# Reading a minibinder's interface with a ferredoxin domain

The binder covers a mixed surface on a 2Fe-2S ferredoxin-type domain-containing protein from Gammaproteobacteria: a cysteine-rich loop, a helical stretch bearing acidic and hydrophobic side chains, and the chain's tail. All structures and binding outcomes here are computed, with no experiment behind them.

Target sequence: MSTENKRHLVSFFDPAFEPVSIEHGELLSEVLDAKNSPLLFGCRTGICGTCVIEVEGELPEPDEEEIELLEVYAPDNPKARLACQIELTDAIRVRPLNFD

Starting binder, 69 residues: PPPPSARAALVEAFMRDVDRMISIVYKQQPVDAEMRRKIMRIIKRHARKQGIEVSEEFVRRVDEIFDRQ

Backbone model:
């Protein structure tokens, strides 16, 4: 296995979307959009709540600003992340968080 | 300095994001005074990062969104 250009799959709970291969350390928002994923990237800071997702799999810990927003949008959900803030480090499976 | 119409459009887009944020939060959980202050702090921080002035009018507009909930 080469350590160059290591890639991971991002898969989706929504069966309409096939997994997307993304380079290790790359931002999801640079690759994913409405054409290839069920995710929405409205603003790049996460304040609008459109990119809040549930994640199964391994990711780096969120920074303090992301934690503050997650406490507001998804309190007590340890799987919640802001997709616009994610740099991919392992295979993950994701879905948009439903705000009913 | 950027033209007034471009600045105004930036502010209006941001205010739509704020409206969405507050609406979502109120649907998910009770919002007490402490949570409201926390949300206002987050909103002000993000406005400043985008070059939006956090004026008395800005704060009043955000408070109106809270009051409509």
């Amino acid at each position: 296995m080469s350590t160059e250009n290591k890639r991971h799959l991002v898969s989706f709970f929504d069966p309409a979307f096939e997994p997307v291969s993304i380079e290790h350390g790359e931002l999801l928002s640079e690759v994913l959009d409405a054409k290839n994923s069920p995710l929405l990237f409205g603003c790049r800071t996460g304040i609008c709540g459109t990119c809040v997702i549930e994640v199964e799999g391994e990711l780096p810990e969120p920074d303090e600003e992301e934690i503050e927003l997650l406490e507001v949008y998804a309190p007590d959900n340890p799987k919640a992340r802001l997709a616009c803030q994610i740099e991919l480090t392992d295979a993950i499976r994701v879905r948009p968080l439903n705000f009913d | 300095p950027p033209p007034p119409s471009a600045r105004a459009a930036l502010v209006e887009a941001f205010m739509r994001d704020v409206d969405r944020m507050i609406s979502i939060v109120y649907k998910q959980q009770p919002v007490d005074a402490e949570m409201r202050r926390k949300i206002m702090r987050i909103i002000k921080r993000h406005a400043r990062k985008q070059g939006i002035e956090v004026s008395e009018e800005f704060v009043r507009r955000v408070d109106e969104i809270f009051d409509r909930q």

The binder's first helix lies across the target's Ile47, Cys48, Val72, Tyr73 and Phe99, while its second faces the target's Thr45, Glu65, Glu68, Leu69 and Glu71. Each variant makes swaps in the incumbent, the best binder so far.

## 1. P1S and D17Q

Binder Pro1 has no steady contact, and Asp17 rests against target Cys48. Should we expect these swaps to improve binding?

Result: Yes, improvement is expected, and both swaps enter the incumbent. Gln17 reaches target Cys43 and Ile47 as well as Cys48. Ser1 stays clear of the target, so the longer, neutral glutamine is the likelier cause.

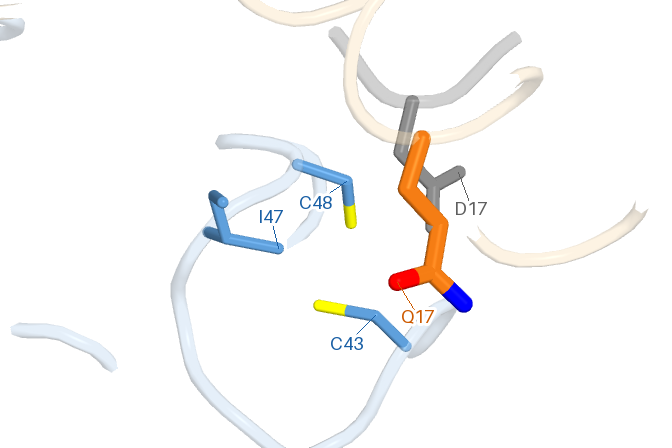
D17Q beside target Cys43, Ile47 and Cys48, with the old side chain gray, the new one orange and target residues blue. These views use one predicted model apiece and draw its polar contacts as dashes; the text counts only contacts that most of the models share.

## 2. I43R and H46E

Binder Ile43 grazes target Ile47, and His46 packs against it. Do these swaps leave affinity intact?

Result: No, predicted affinity drops. Arg43 hydrogen-bonds to that isoleucine's backbone and Glu46 still touches it, but binder Phe14, Gln17 and Gln28 lose contacts. New charges beside a hydrophobic residue may disturb the fit.

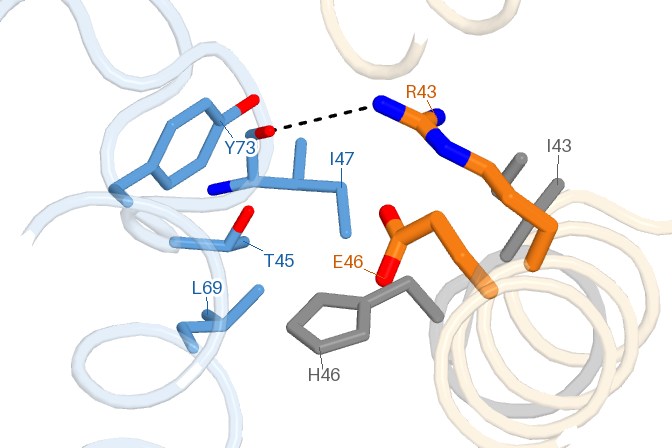
H46E and I43R near target Thr45, Ile47, Leu69 and Tyr73.

## 3. I24Y and R41F

Binder Ile24 sits against target Tyr73 and Phe99, and Arg41 forms a salt bridge with target Glu68. Will binding be looser after these swaps?

Result: Yes, the prediction is far looser. Tyr24 adds a hydrogen bond to target Tyr73's backbone, but Phe41 cannot form the bridge, and binder Val25 and Gln29 leave target Val72. Either added bulk or lost charge could be responsible.

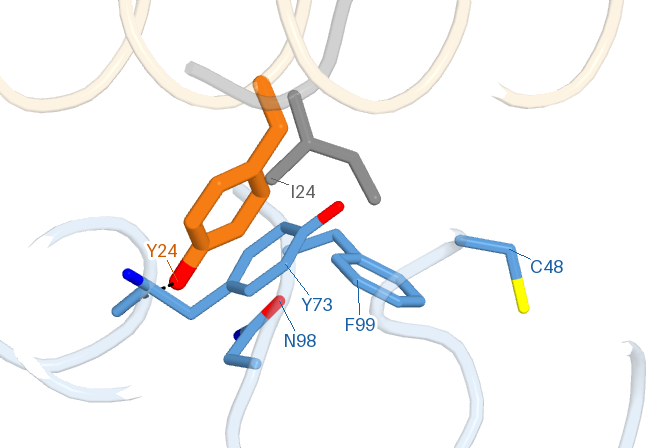
I24Y with target Tyr73 and Phe99.

## 4. R45A and H46Y

Binder Arg45 pairs with target Glu65 and Glu68, while His46 touches target Ile47. What would you expect these swaps to do?

Result: They are predicted to weaken binding. Tyr46 spreads across target Thr45, Ile47 and Leu69, but Ala45 makes no steady contact. The extra packing apparently cannot replace the salt bridges.

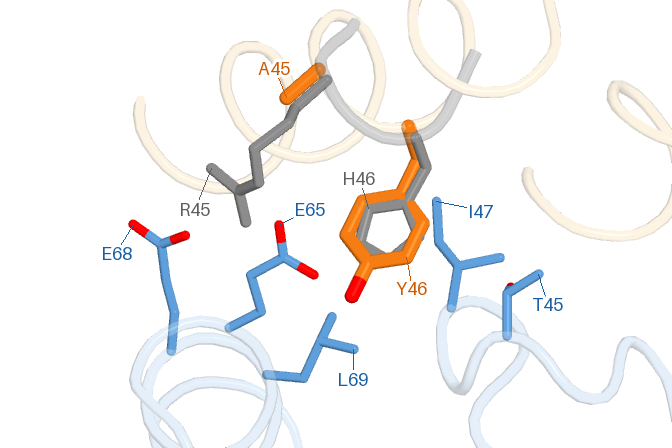
H46Y and R45A near target Thr45, Ile47, Glu65, Glu68 and Leu69.

## 5. R45A and H46K

The same binder residues change: Arg45, by the target's glutamates, and His46, on target Ile47. Does binding drop?

Result: Yes, predicted binding drops steeply, and no reliable bound arrangement emerges. Only position 46 differs from the previous variant, so lysine does worse here than tyrosine, perhaps because its charge suits the hydrophobic patch poorly.

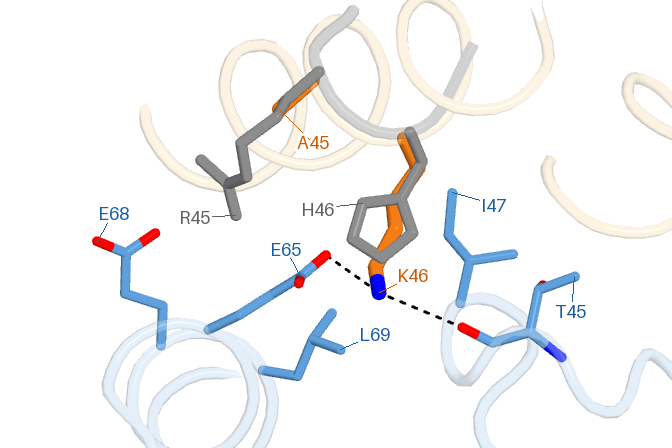
H46K and R45A near target Thr45, Ile47, Glu65, Glu68 and Leu69.

## 6. I43A and R45K

Binder Ile43 only brushes target Ile47, whereas Arg45 bridges to target Glu65 and Glu68. Is this variant worse than the incumbent?

Result: No, it is predicted to be about equivalent, and the incumbent stays. Ala43 still brushes the isoleucine, and Lys45 keeps the bridge to target Glu68. Retaining a positive charge there may be enough.

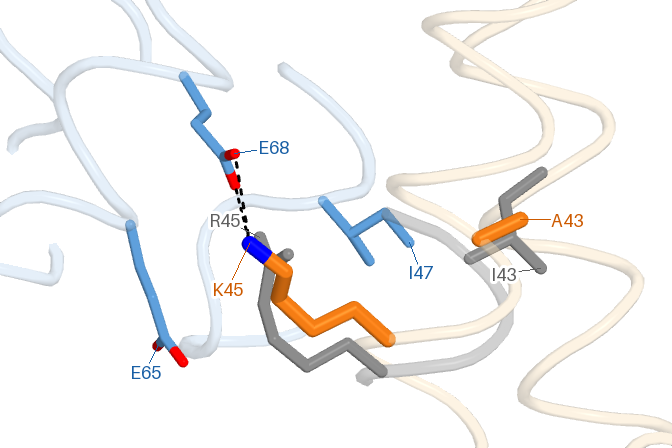
R45K and I43A with target Ile47, Glu65 and Glu68.

## 7. M21N and R41Q

Binder Met21 nestles against target Ile47 and Tyr73, and Arg41 pairs with target Glu68. If we introduce these swaps, should binding improve?

Result: No, expect a large decline. The binder cannot be placed with confidence. Short, polar asparagine probably fills the hydrophobic site badly, though the loss of arginine's charge may contribute.

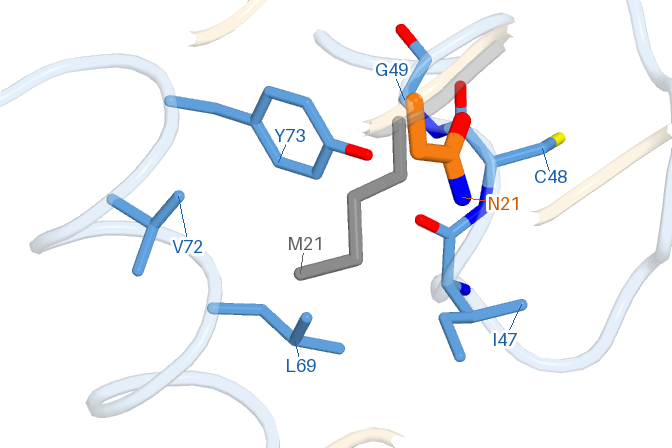
M21N laid onto the earlier design's pose, near target Ile47, Val72 and Tyr73.

## 8. A13E and V59I

Neither Ala13 nor Val59, in the binder's third helix, steadily touches the target. Does affinity survive these swaps?

Result: Yes, predicted affinity is essentially intact, and the incumbent is retained. The new side chains also stay off the interface, which probably explains the indifference.

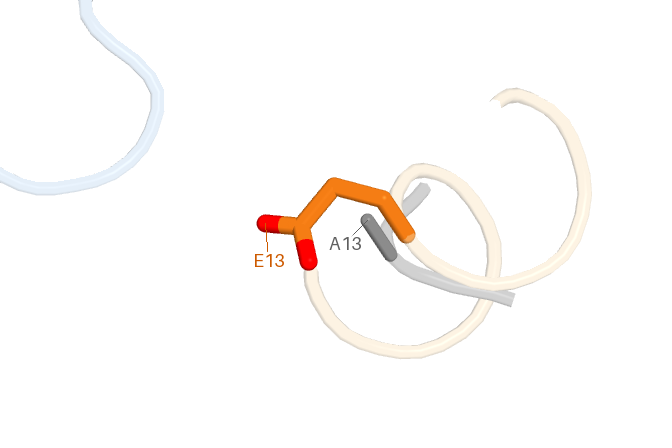
A13E, with no target residue close enough to draw.

## 9. M21R and Q50R

Binder Met21 packs against target Ile47 and Tyr73, while Gln50 skims target Thr45. Will the target be held less tightly after these swaps?

Result: Yes, much less tightly by prediction, with no dependable docking. A charge in methionine's hydrophobic seat is the main suspect, although Q50R is not tested separately.

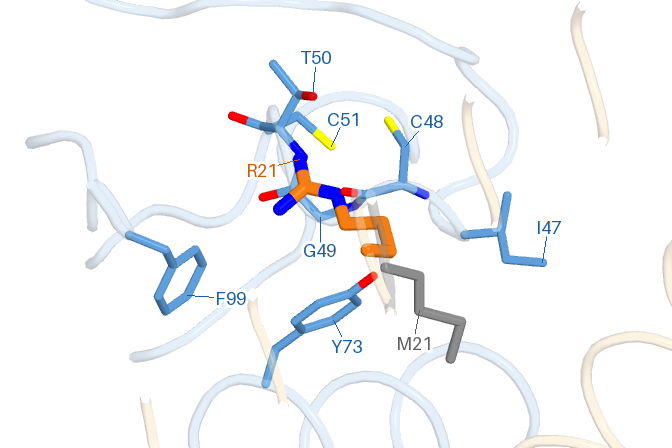
M21R laid onto the earlier design's pose, near target Ile47, Cys48 and Tyr73.

## 10. R20Y and I42L

Binder Arg20 touches target Cys48 and hydrogen-bonds to target Thr50; Ile42 lies against target Glu68 and Leu69. What might these swaps do?

Result: They are expected to weaken binding greatly. Tyr20 merely rests on target Thr50, and Leu42 loses target Leu69. Both the missing hydrogen bond and the altered side-chain shape could matter.

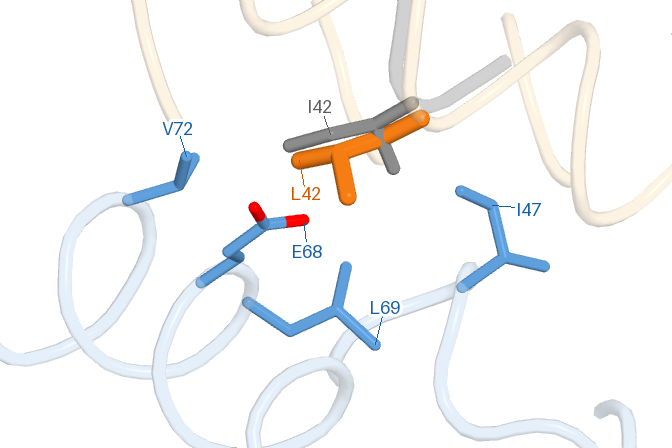
I42L with target Glu68, Leu69 and Val72.

## 11. I39V and V59I

Binder Ile39, in the second helix, and Val59 both lack steady target contacts. Does binding fall in this variant?

Result: No, predicted binding climbs, and both swaps join the incumbent. Val39 just reaches target Val72, which binder Lys38 now packs against. Binder Lys27 gains a hydrogen bond to target Phe99's backbone, and Gln28 meets target Pro75. Since V59I made no evident difference in variant 8, the smaller Val39 may be what lets the helices settle.

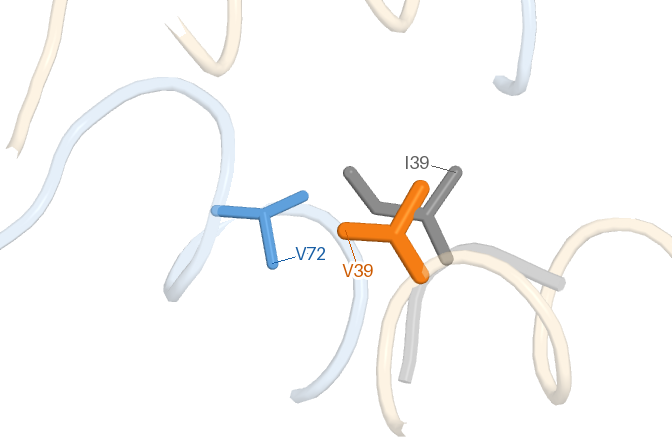
I39V beside target Val72.

## 12. V25A and I42K

Binder Val25 covers target Val72, and Ile42 contacts target Glu68 and Leu69. Is this variant a poorer binder than the incumbent?

Result: Yes, it is predicted to be far worse. Ala25 hardly reaches the valine, Lys42 trades target Leu69 for Val72, and binder Lys38 loses its bridge to target Glu71. Thinner hydrophobic packing is a plausible cause.

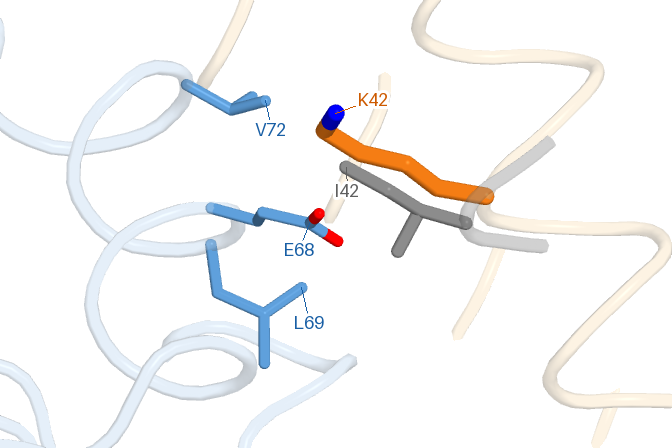
I42K with target Glu68, Leu69 and Val72.

## 13. Q17I and I42L

Binder Gln17 lies on target Ile47 and Cys48, and Ile42 on target Glu68 and Leu69. Should we expect improvement from these swaps?

Result: No, expect a decline. Ile17 keeps glutamine's partners, but Leu42 again loses target Leu69, and binder Phe14 and His46 shed contacts. Isoleucine's branching may be what suits position 42.

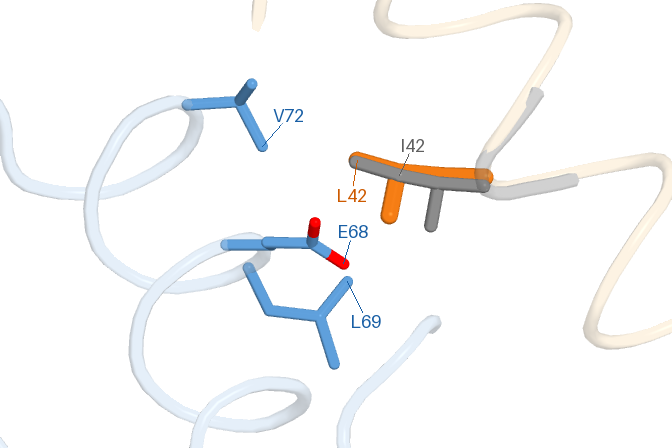
I42L near target Glu68, Leu69 and Val72.

## 14. Q17M and K27R

Binder Gln17 touches target Ile47 and Cys48, while Lys27 hydrogen-bonds to target Phe99's backbone. Is affinity preserved with these swaps?

Result: No, computed affinity falls. Met17 keeps only the cysteine, and Arg27 loses the hydrogen bond. Similar length or charge seems not to guarantee the same fit.

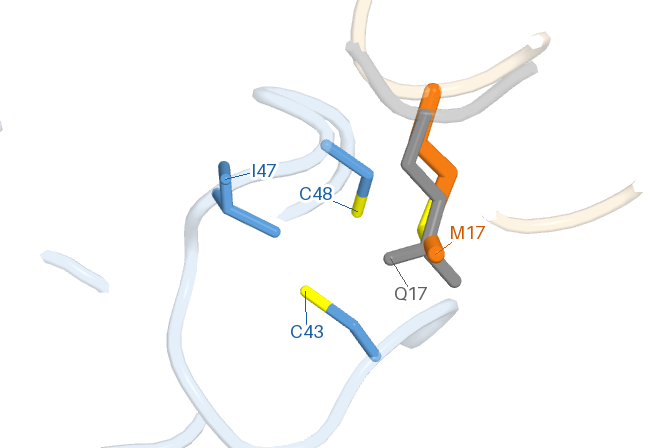
Q17M with target Cys43, Ile47 and Cys48.

## 15. M21R and H46F

Binder Met21 contacts target Ile47 and Tyr73, and His46 contacts target Thr45 and Ile47. Do these swaps loosen the grip?

Result: Yes, the predicted grip is far looser, and no trustworthy complex forms. Every replacement of Met21 has ended this way, suggesting a need for hydrophobicity there, though each came with another swap.

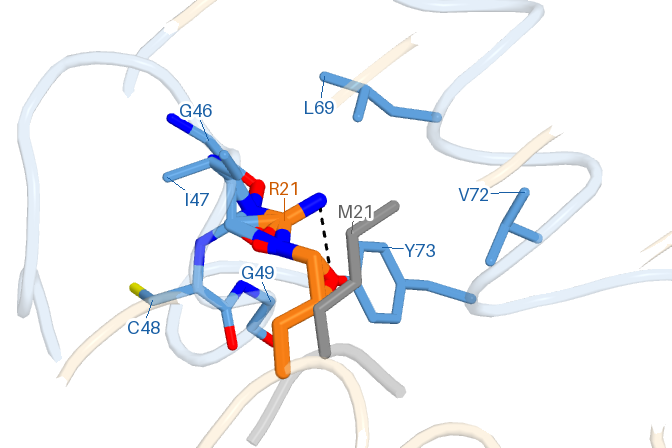
M21R laid onto the earlier design's pose, near target Ile47, Val72 and Tyr73.

## 16. Q29Y and H46L

Binder Gln29, in a loop, hydrogen-bonds to target Val72's backbone; His46 rests on target Thr45 and Ile47. What effect would you expect from these swaps?

Result: Binding is predicted to weaken sharply. Both new residues keep those contacts, and Tyr29 adds target Pro75, but binder Val25, Lys27 and Gln28 all lose contacts. The tyrosine may crowd its neighbours, though H46L cannot be cleared.

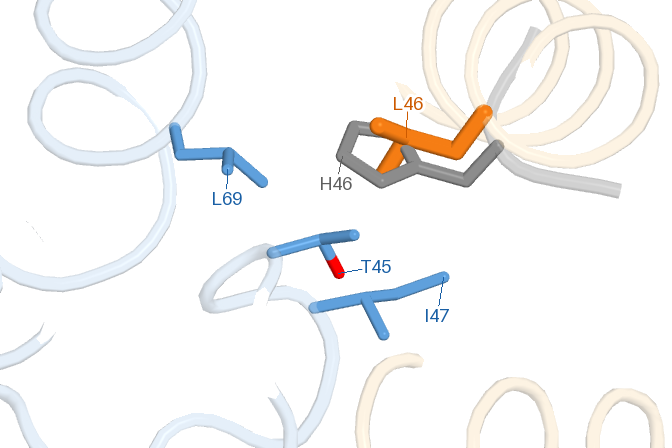
H46L with target Thr45, Ile47 and Leu69.

## 17. V25I and R45F

Binder Val25 packs against target Val72, and Arg45 pairs with target Glu65 and Glu68. Does binding drop in this variant?

Result: Yes, it drops in the prediction. Ile25 keeps its partner, but Phe45 only leans on target Glu65, and binder Lys27, Gln28 and His46 lose contacts. Losing the positive charge is a likely contributor, as with R45A.

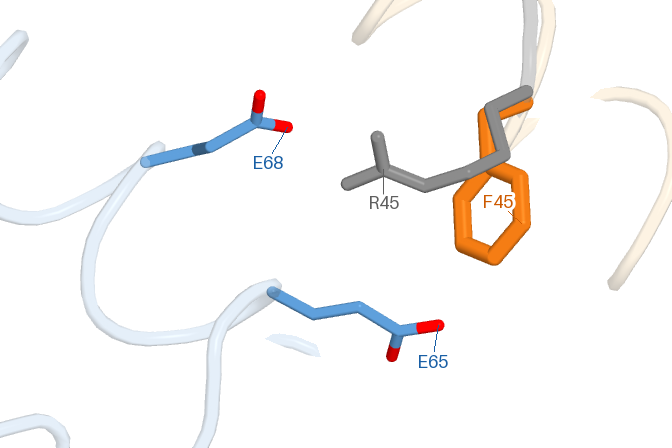
R45F with target Glu65 and Glu68.

## The best design

Variant 11, carrying P1S, D17Q, I39V and V59I, is the best overall. It is predicted to bind far better than the starting design, with a confidently modelled interface.

Final binder: SPPPSARAALVEAFMRQVDRMISIVYKQQPVDAEMRRKVMRIIKRHARKQGIEVSEEFIRRVDEIFDRQ

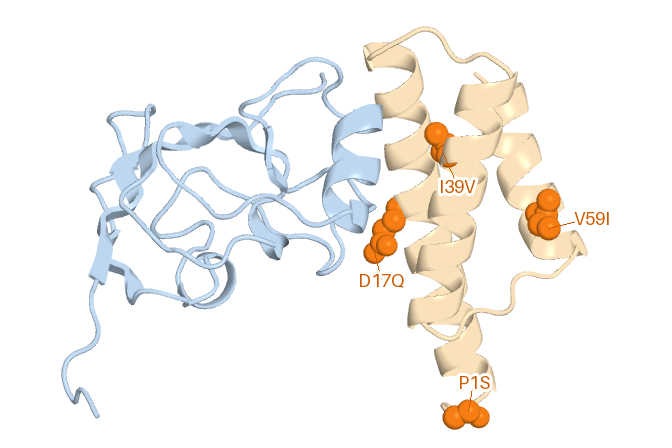
The final complex, with the target pale blue, the binder pale orange and side chains that differ from the start as orange spheres.

## What this target wants

The predictions favor a hydrophobic centre: binder Met21 against target Ile47 and Tyr73, Ile24 against Tyr73 and Phe99, Val25 against Val72, and Ile42 against Leu69. At the target's cysteine-rich loop, they favor the binder's Phe14, Gln17, Arg20 and His46.

Around the rim, they favor positive side chains at binder positions 38, 41, 45 and 49, facing the target's glutamates; lysine appears acceptable at 45. Binder Lys27, Gln28 and Gln29 supply hydrogen bonds to the target's backbone, and valine seems preferable to isoleucine at 39.

They argue against polar or charged residues at binder position 21, replacing Ile42 or His46, and removing the charge at 41 or 45. Because every variant pairs its swaps, these preferences remain inferences.